# Side-chain chemistry at a minibinder interface with a Burkholderiales redoxin

The binding site on this redoxin from Burkholderiales poses a mixed chemical problem. Aromatic and proline rings lie among charged side chains and beside a glycine-rich loop that offers mostly backbone. A binder has to cover nonpolar surface while leaving the polar groups in contact with either water or a suitable partner.

The target sequence is: MNTPTTPDAPTPSPSRPPRRLLLGSAVAATLAAGAGWDWWQSQRPAPVPGSPDGVPDFWEKTFVTPTADGTQLALRQFQHQPLLLNFWATWCPPCVAEMPLLNRFFQQQRAKGWQVLGIAIDKPAAVQQFLARQPVDFPVALASVEGQDLARALGNLGGGLPFSVLLAADGQVQQRKIGQVTAQLLQSWSALH

The starting design, a minibinder of 63 residues, is: SELEELQFLFNNAQDKLQDHQQEFQQRLQQGLSEEEEQKDEQQLQQYQQAYDYYQNKLEELQQ

Predicted complex (target, then binder):
């Protein structure tokens, strides 16, 4: 019995116009489509299917990184991949305590397509000094009020740190954790992929 | 060394706590909404907890 129950009801590709009649769809469709297409675009929110929790412009957000160049990082770099967002600060003891664990998770899971992004809610100089002493392999973004606002929009209303959010490859939030993660939690999260 | 790392982390937490205490007092004198005051108090508690944590770790390491 090798036959799965095929879903042999192929959703026909929406393709075949039923009436081959030259669907003169060609006719005025193009002419009328100009105005209707603009209206339709504004109604069809291809805008980010997979925007986490409907956060507006999530994938368009950019942050400065703690590199010497001040290179910028856009969240869209992580689109279409499983992503672990980690909101942290250099003064936060559980944040600091979990950093080696997050780094090990990144090292182990990156070959499977996992991304990790640390969003530091802290002053640039403090983050730079911390990372010079305790480097990580995953990218870090420098944040300000925008980082706090993003964490709140993703469900951290109290502002507690650390705060971790797991996004699926389609951008949907799969898990949230306020507080320090454990190796067991991270392993269970990796299995959801 | 572990002592040097803990001292660095303690100094960082101490600076955050001290700076926030001063800024919070200034904002209180200028007037805060109830929501703003709750956020400042919550942040103050987080900085205090971080300070206390690293102070205790330093004491443990030096015993």
């Amino acid at each position: 019995m090798n036959t799965p129950t095929t879903p042999d009801a192929p959703t026909p590709s929406p393709s075949r116009p039923p009436r081959r009649l030259l669907l003169g769809s060609a006719v005025a469709a193009t002419l009328a489509a100009g105005a209707g297409w603009d209206w339709w675009q504004s109604q069809r929110p291809a805008p980010v299917p997979g925007s986490p929790d409907g956060v507006p412009d999530f994938w368009e957000k950019t942050f400065v990184t703690p590199t010497a160049d001040g290179t910028q990082l856009a969240l869209r770099q992580f689109q279409h991949q499983p992503l672990l967002l980690n909101f942290w600060a250099t003064w936060c003891p559980p944040c600091v305590a979990e950093m080696p664990l997050l780094n090990r998770f990144f090292q182990q899971q990156r070959a499977k397509g996992w991304q990790v992004l640390g969003i530091a809610i802290d002053k640039p100089a403090a983050v730079q000094q911390f990372l010079a002493r305790q480097p990580v392999d995953f990218p870090v973004a420098l944040a300000s009020v925008e980082g706090q606002d993003l964490a709140r929009a993703l469900g951290n209303l109290g502002g507690g740190l650390p705060f971790s959010v797991l996004l699926a490859a389609d951008g949907q939030v799969q898990q949230r954790k306020i507080g320090q993660v454990t190796a067991q939690l991270l392993q269970s999260w990796s299995a959801l992929h | 060394s572990e002592l040097e790392e803990l001292q660095f982390l303690f100094n960082n937490a101490q600076d955050k706590l001290q700076d926030h205490q001063q800024e919070f007092q200034q904002r209180l004198q200028q007037g805060l909404s109830e929501e703003e005051e709750q956020k400042d108090e919550q942040q103050l508690q987080q900085y205090q907890q971080a300070y206390d944590y690293y102070q205790n770790k330093l004491e443990e390491l030096q015993q």

All structures and effects described here come from computational prediction, not from measurement.

At the outset, helix 1 of the binder runs from the target's F130 and R133 toward W91 and D122, while helix 2 passes the target's G158, W91 and P93. Every target residue discussed is numbered 90 or above, and lower numbers belong to the binder. Each variant is made from the parent, meaning the best design up to that point.

## The two helices and their connecting loop

The first substitution, E5->F, replaces a helix 1 glutamate that forms a salt bridge with the target's R133 and a hydrogen bond with Q134. It is predicted to strengthen binding, and the variant becomes the parent. The new ring rests against F130, R133 and Q134, so covering their hydrocarbon portions is probably worth more than the original polar pairings. Farther along the helix, the salt bridge from K16 to the target's D122 gives way to one from D19 to K123, and N12 gains contact with W91.

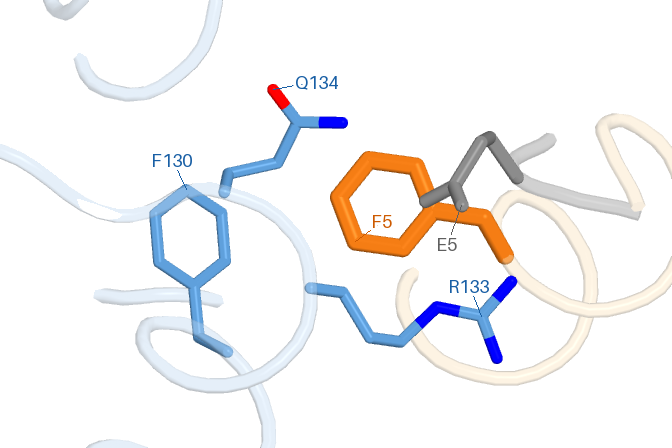
The substitution E5->F, with the old side chain in gray, the new one in orange and target residues F130, R133 and Q134 in blue. In every panel, a dashed line is a polar contact in that particular model; a bond that most other predictions lack is treated as absent in the text.

The next variant combines N12->V, K39->Y and Y53->W. In the parent, N12 hydrogen-bonds to the target's T90 and touches W91, while on helix 2, K39 sits near the similarly charged R152 and Y53 lies against P93. The combination comes out ahead in the prediction, and all three substitutions are carried forward. V12 meets W91 and A126, Y39 spreads over R152 and L157 through G159, and W53 stays on P93. Relief of charge repulsion and added nonpolar contact are both plausible contributions, but their shares cannot be separated.

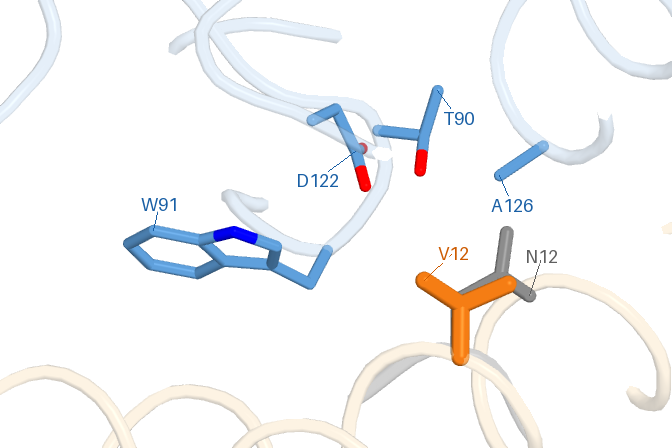
The substitution N12->V beside target residues T90, W91, D122 and A126.

L32->I alters a residue in the binder's loop that has no persistent contact with the target. Predicted affinity is essentially unchanged, so the parent is retained. Isoleucine also stays clear of the target, which presumably explains why the exchange matters so little.

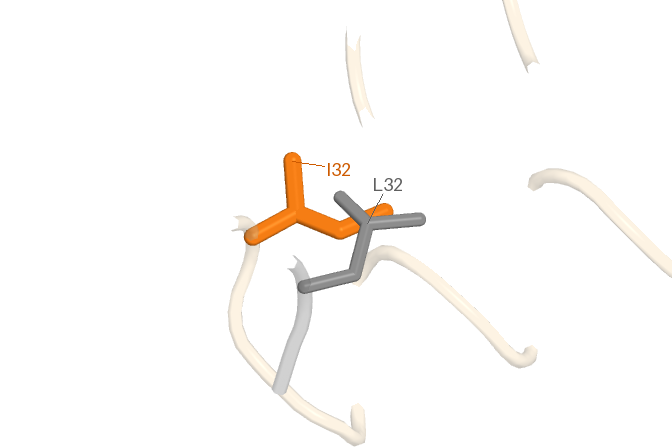
The substitution L32->I, with no target residue near enough to be drawn.

F5->A, A13->R and Q46->M are introduced together. F5 covers the target's F130, R133 and Q134, A13 touches W91, and Q46 contacts W91 and G160 while hydrogen-bonding to the backbone of G159 and L161. This variant is expected to be a much weaker binder and is dropped. The prediction cannot place it reliably, so its contacts are unknown. Loss of the ring, crowding by arginine and methionine's inability to replace the amide's hydrogen bonds could each contribute.

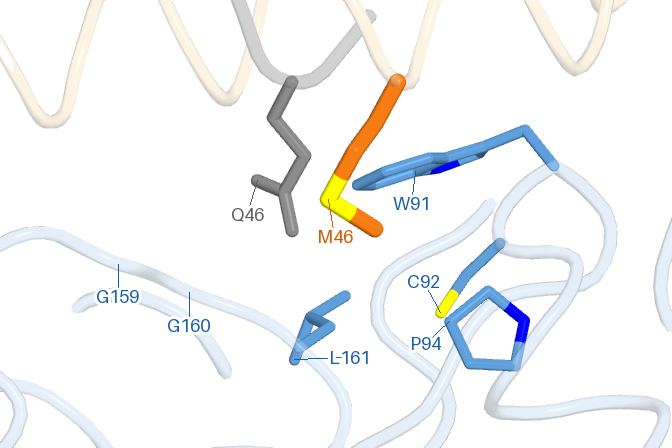
The substitution Q46->M with target residues W91, C92, P94, G159, G160 and L161.

## Along helix 2

Y39->R changes only the tyrosine that lies across the target's R152, L157, G158 and G159. The modelled interaction gets weaker, and Y39 stays. Arginine puts a positive charge near R152, as the original lysine did, and the binder's Q43 contact and Q46 hydrogen bond with G159 both disappear. A neutral ring probably suits this site because it can lie against the target's arginine and loop without repulsion.

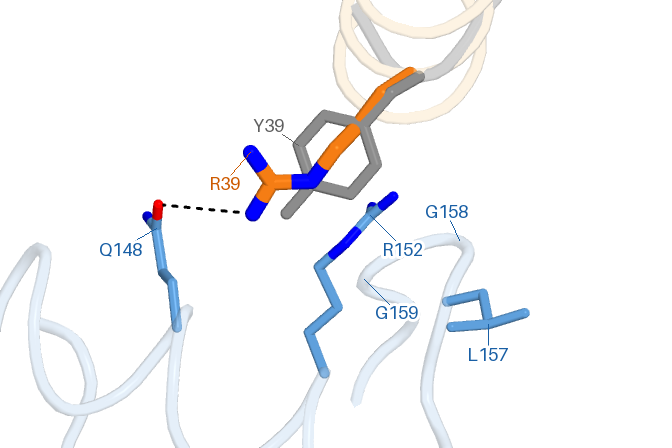
The substitution Y39->R near target residues Q148, R152, L157, G158 and G159.

Q49->A shortens a helix 2 side chain that makes no lasting contact with the target. The variant comes out about level in the prediction and is not adopted. Alanine makes no regular contact either. Y39 loses touch with the target's L157, suggesting that this particular contact is dispensable.

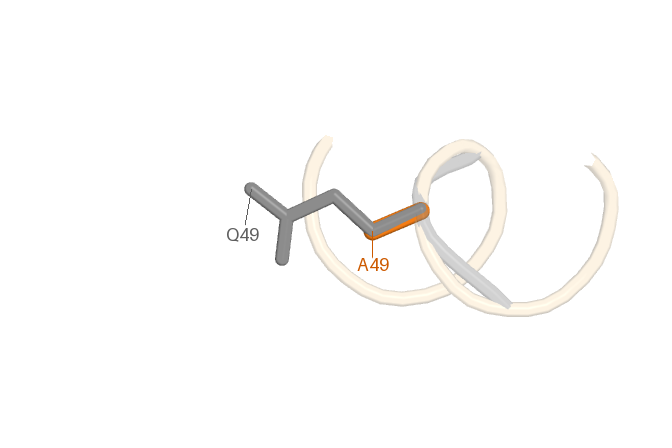
The substitution Q49->A, with no target residue close enough to appear.

## Around the target's W91

Another variant brings together V12->W, K16->N and Q46->S. All three original residues touch the target's W91, with V12 also reaching A126 and Q46 bonding to the loop backbone. Predicted affinity is far lower, and the parent stands. The binder shifts: W12 lies against K123, A125 and A126, away from W91, N16 remains on W91, and S46 has no stable partner. Tryptophan may be too large for valine's place and serine too short to reach the loop, although neither is tested alone.

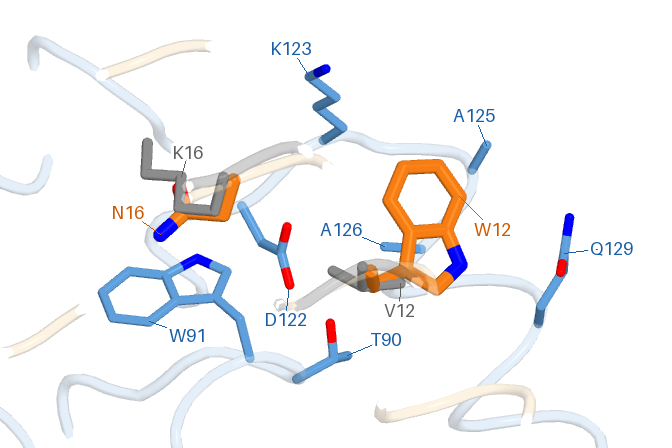
The substitutions V12->W and K16->N with target residues T90, W91, D122, K123, A125, A126 and Q129.

E2->Q, K16->M and Y47->Q replace a glutamate that grazes the target's R133 and two residues that rest on W91. Together they are predicted to weaken binding greatly, and none is kept. Q2 no longer engages the target, but M16 and Q47 both still touch W91, and M16 adds K123. Elsewhere, V12 leaves W91 and Q46 loses its hydrogen bond to G159. The fit around W91 may have loosened, though the contacts do not fully explain so large a decline.

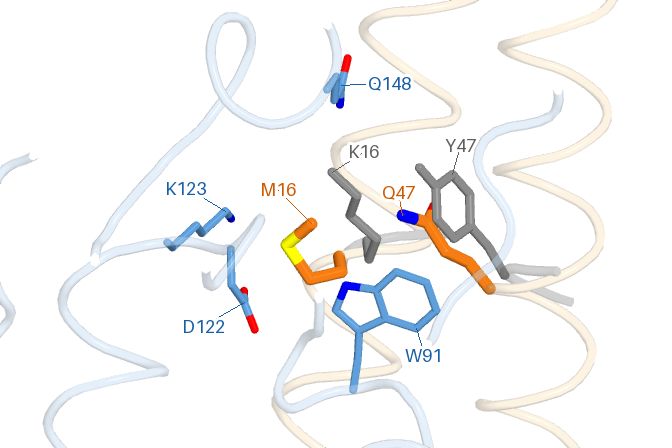
The substitutions K16->M and Y47->Q with target residues W91, D122, K123 and Q148.

## Between the target's T90 and F130

L9->T places a smaller, polar residue where leucine touches the target's T90 and F130. The variant comes out behind in the prediction and is set aside. T9 reaches only F130, and the binder's Y54 loses a hydrogen bond to the backbone of T90. Threonine offers less nonpolar surface and is less favorable in a helix, either of which could account for the decline.

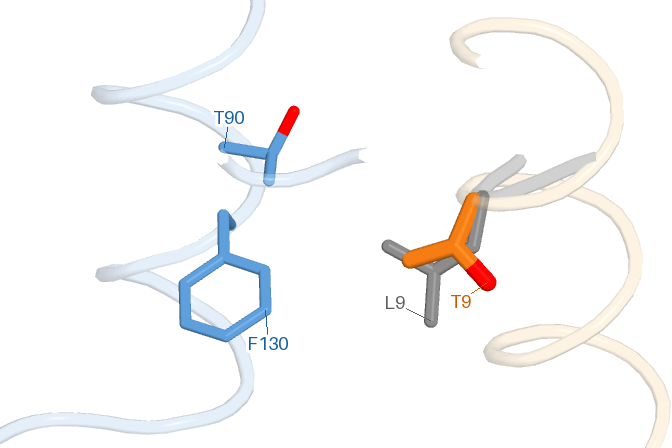
The substitution L9->T beside target residues T90 and F130.

L9->Y puts a larger, aromatic residue at the same leucine's place against T90 and F130. Here the modelled interaction gets much weaker, so leucine remains. Y9 keeps both contacts and even hydrogen-bonds to the backbone of the target's A126 and F130. However, F8 loses contact with A126 and F130, and V12 with A126. Tyrosine appears to fit at its neighbors' expense, and the two variants together suggest a space suited to a medium-sized nonpolar side chain.

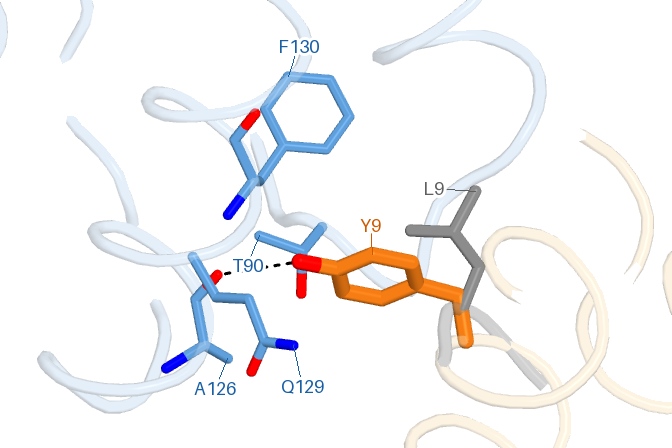
The substitution L9->Y among target residues T90, A126, Q129 and F130.

## The target's glycine-rich loop

Y39->L, Q43->R and Y47->F all fall on helix 2, where Y39 covers the target's R152 and the adjacent loop, Q43 touches G159 and Y47 touches W91. The result is expected to be a far weaker binder and is discarded. F47 preserves the W91 contact, but L39 only brushes L157 and G158, and R43 only brushes G158. Although Q46 is unchanged, it loses G160 and its hydrogen bonds to G159 and L161. Withdrawal from the loop is the likely cause, without any one substitution being singled out.

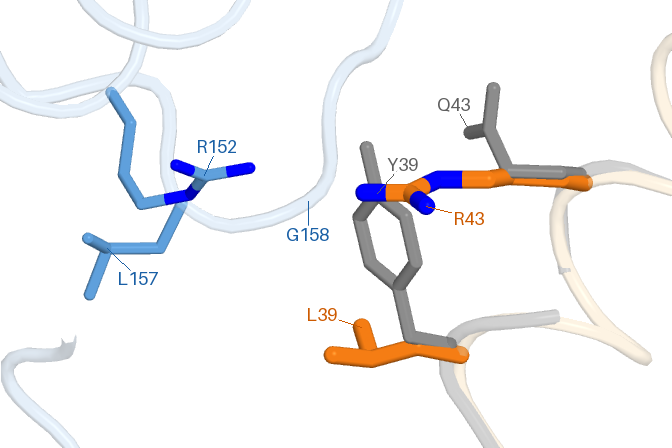
The substitutions Y39->L and Q43->R near target residues R152, L157 and G158, with the old binder laid onto the new pose.

## Along helix 1

F8->H exchanges the ring that lies against the target's A126, Q129 and F130. Predicted affinity is lower, and F8 is retained. Histidine holds only Q129, while L9, V12 and A13 lose contact with T90, A126 and W91, respectively. The smaller, more polar ring probably fills this patch less well and so seats the helix less closely.

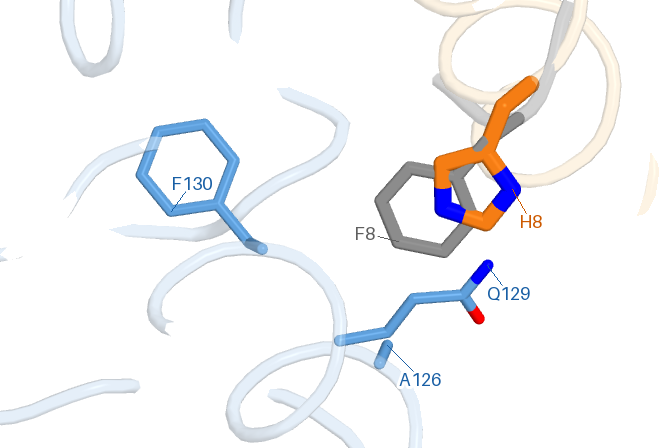
The substitution F8->H facing target residues A126, Q129 and F130.

D19->E lengthens the side chain that forms a salt bridge with the target's K123. The modelled interaction is about as strong as before, and the parent keeps aspartate. Glutamate makes the same salt bridge, presumably because the flexible lysine accommodates either length.

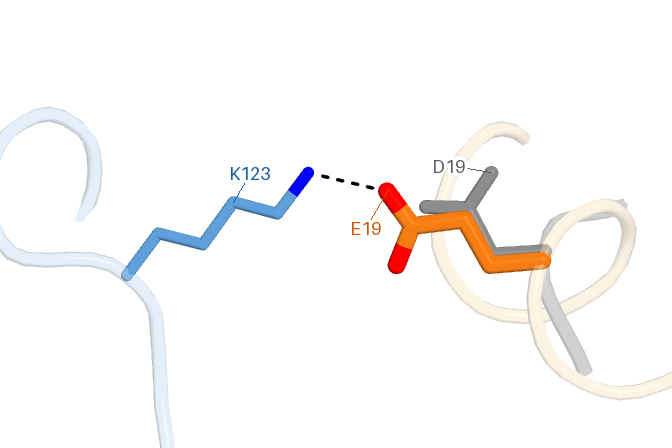
The substitution D19->E next to target residue K123.

## Over the target's W91 and P93

A50->G removes a helix 2 methyl group that touches the target's W91 and P93. This substitution is predicted to strengthen binding, and the variant becomes the parent. G50 only skims those residues, and L9 loses its contact with T90, so the contacts do not explain the gain. Glycine usually destabilizes a helix; one untested possibility is that removing the methyl group relieves crowding against the target's rings.

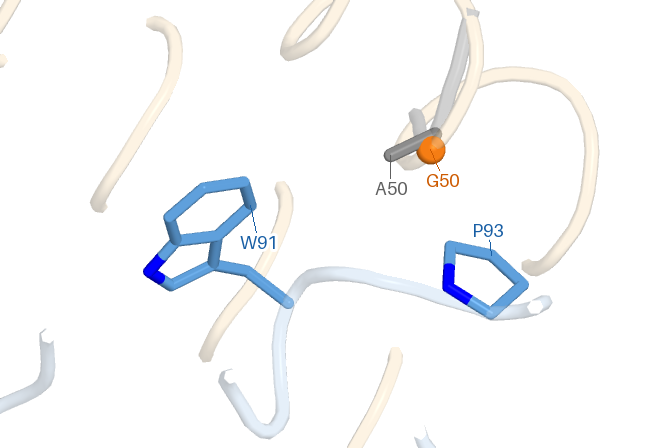
The substitution A50->G beside target residues W91 and P93.

## The binder's amino terminus and helical faces

S1->T, K16->L and Y39->N are made together. S1 has a backbone hydrogen bond with the target's R133, K16 rests on W91, and Y39 contacts R152, G158 and G159. The variant comes out far behind in the prediction and is not carried forward. The binder moves on the target, with T1 and N39 disengaged and L16 touching W91 and K123, while V12 and A13 leave W91. Loss of the tyrosine ring would fit the earlier results at position 39, but the other substitutions may also contribute.

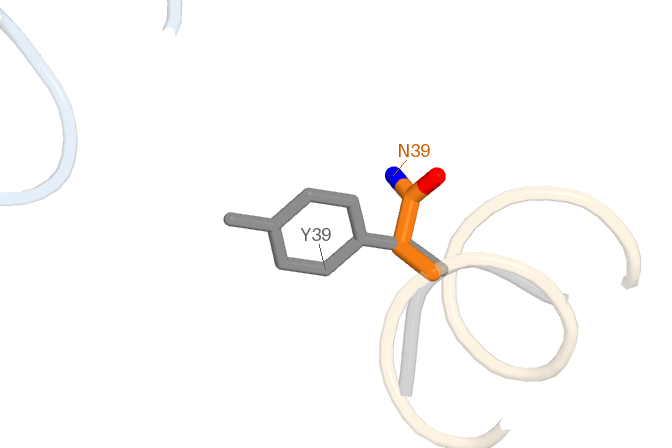
The substitution Y39->N, with the old binder laid onto the new pose and no target residue near enough to be drawn.

S1->E, F5->Y and F8->G alter the serine bonded to the target's R133 and both phenylalanines that meet F130. Predicted affinity is much lower, leaving the parent in place. No dependable binding arrangement emerges from which to read new contacts. Removal of the F8 ring is a reasonable suspect, given the result with histidine, but the separate effects of the three substitutions remain unknown.

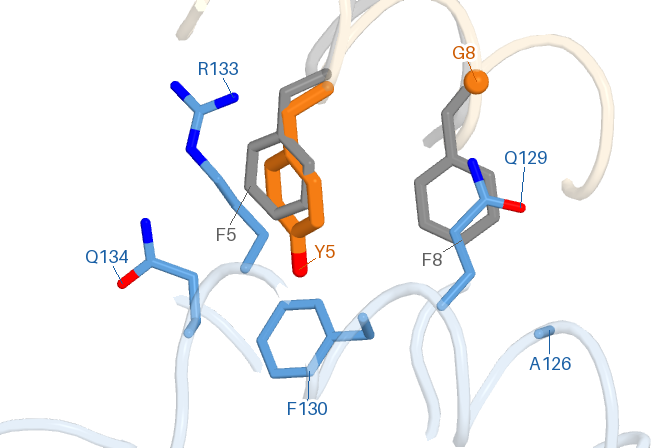
The substitutions F5->Y and F8->G near target residues A126, Q129, F130, R133 and Q134, with the variant laid onto the earlier design's pose.

## The interface as a whole

The best design carries E5->F, N12->V, K39->Y, A50->G and Y53->W. It is expected to be a much stronger binder than the starting design, and its interface is predicted with confidence.

Its sequence is: SELEFLQFLFNVAQDKLQDHQQEFQQRLQQGLSEEEEQYDEQQLQQYQQGYDWYQNKLEELQQ

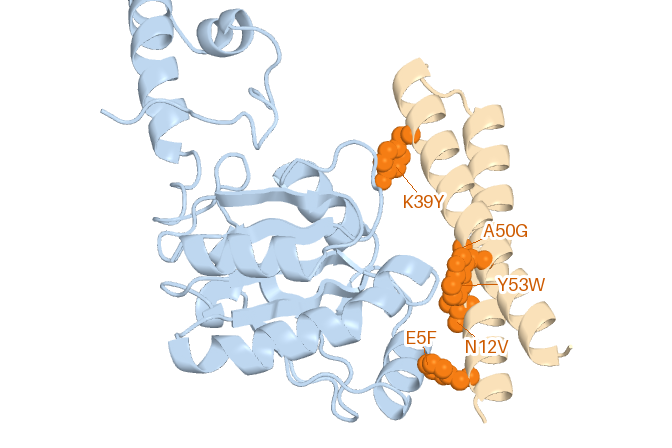
The whole final complex, with the target in pale blue, the binder in pale orange and the side chains that differ from the start as orange spheres.

On helix 1, the predictions favor a nonpolar face against the target's helix from A126 to Q134, with phenylalanine at positions 5 and 8 and leucine at position 9. Single substitutions support each choice, whereas the compact V12 is supported only in combination. An acidic residue of either length at position 19 pairs with the target's K123.

On helix 2, they favor a neutral aromatic ring at position 39, beside the target's R152, and glycine over alanine at position 50. Glutamine at position 46 appears well suited to bonding with the backbone of G159 and L161, though it is never changed alone. The binder's V12, A13, K16, Q46, Y47 and Y54 surround the target's W91, while W53 and Y54 cover P93. Every variant that replaces K16 falls far behind in the prediction, but always with other substitutions present.

The predictions disfavor a positive charge at position 39, a smaller polar residue at position 8 or 9, and extra bulk that displaces neighboring side chains. As tyrosine at position 9 illustrates, new hydrogen bonds need not raise predicted affinity when the surrounding nonpolar contacts are lost.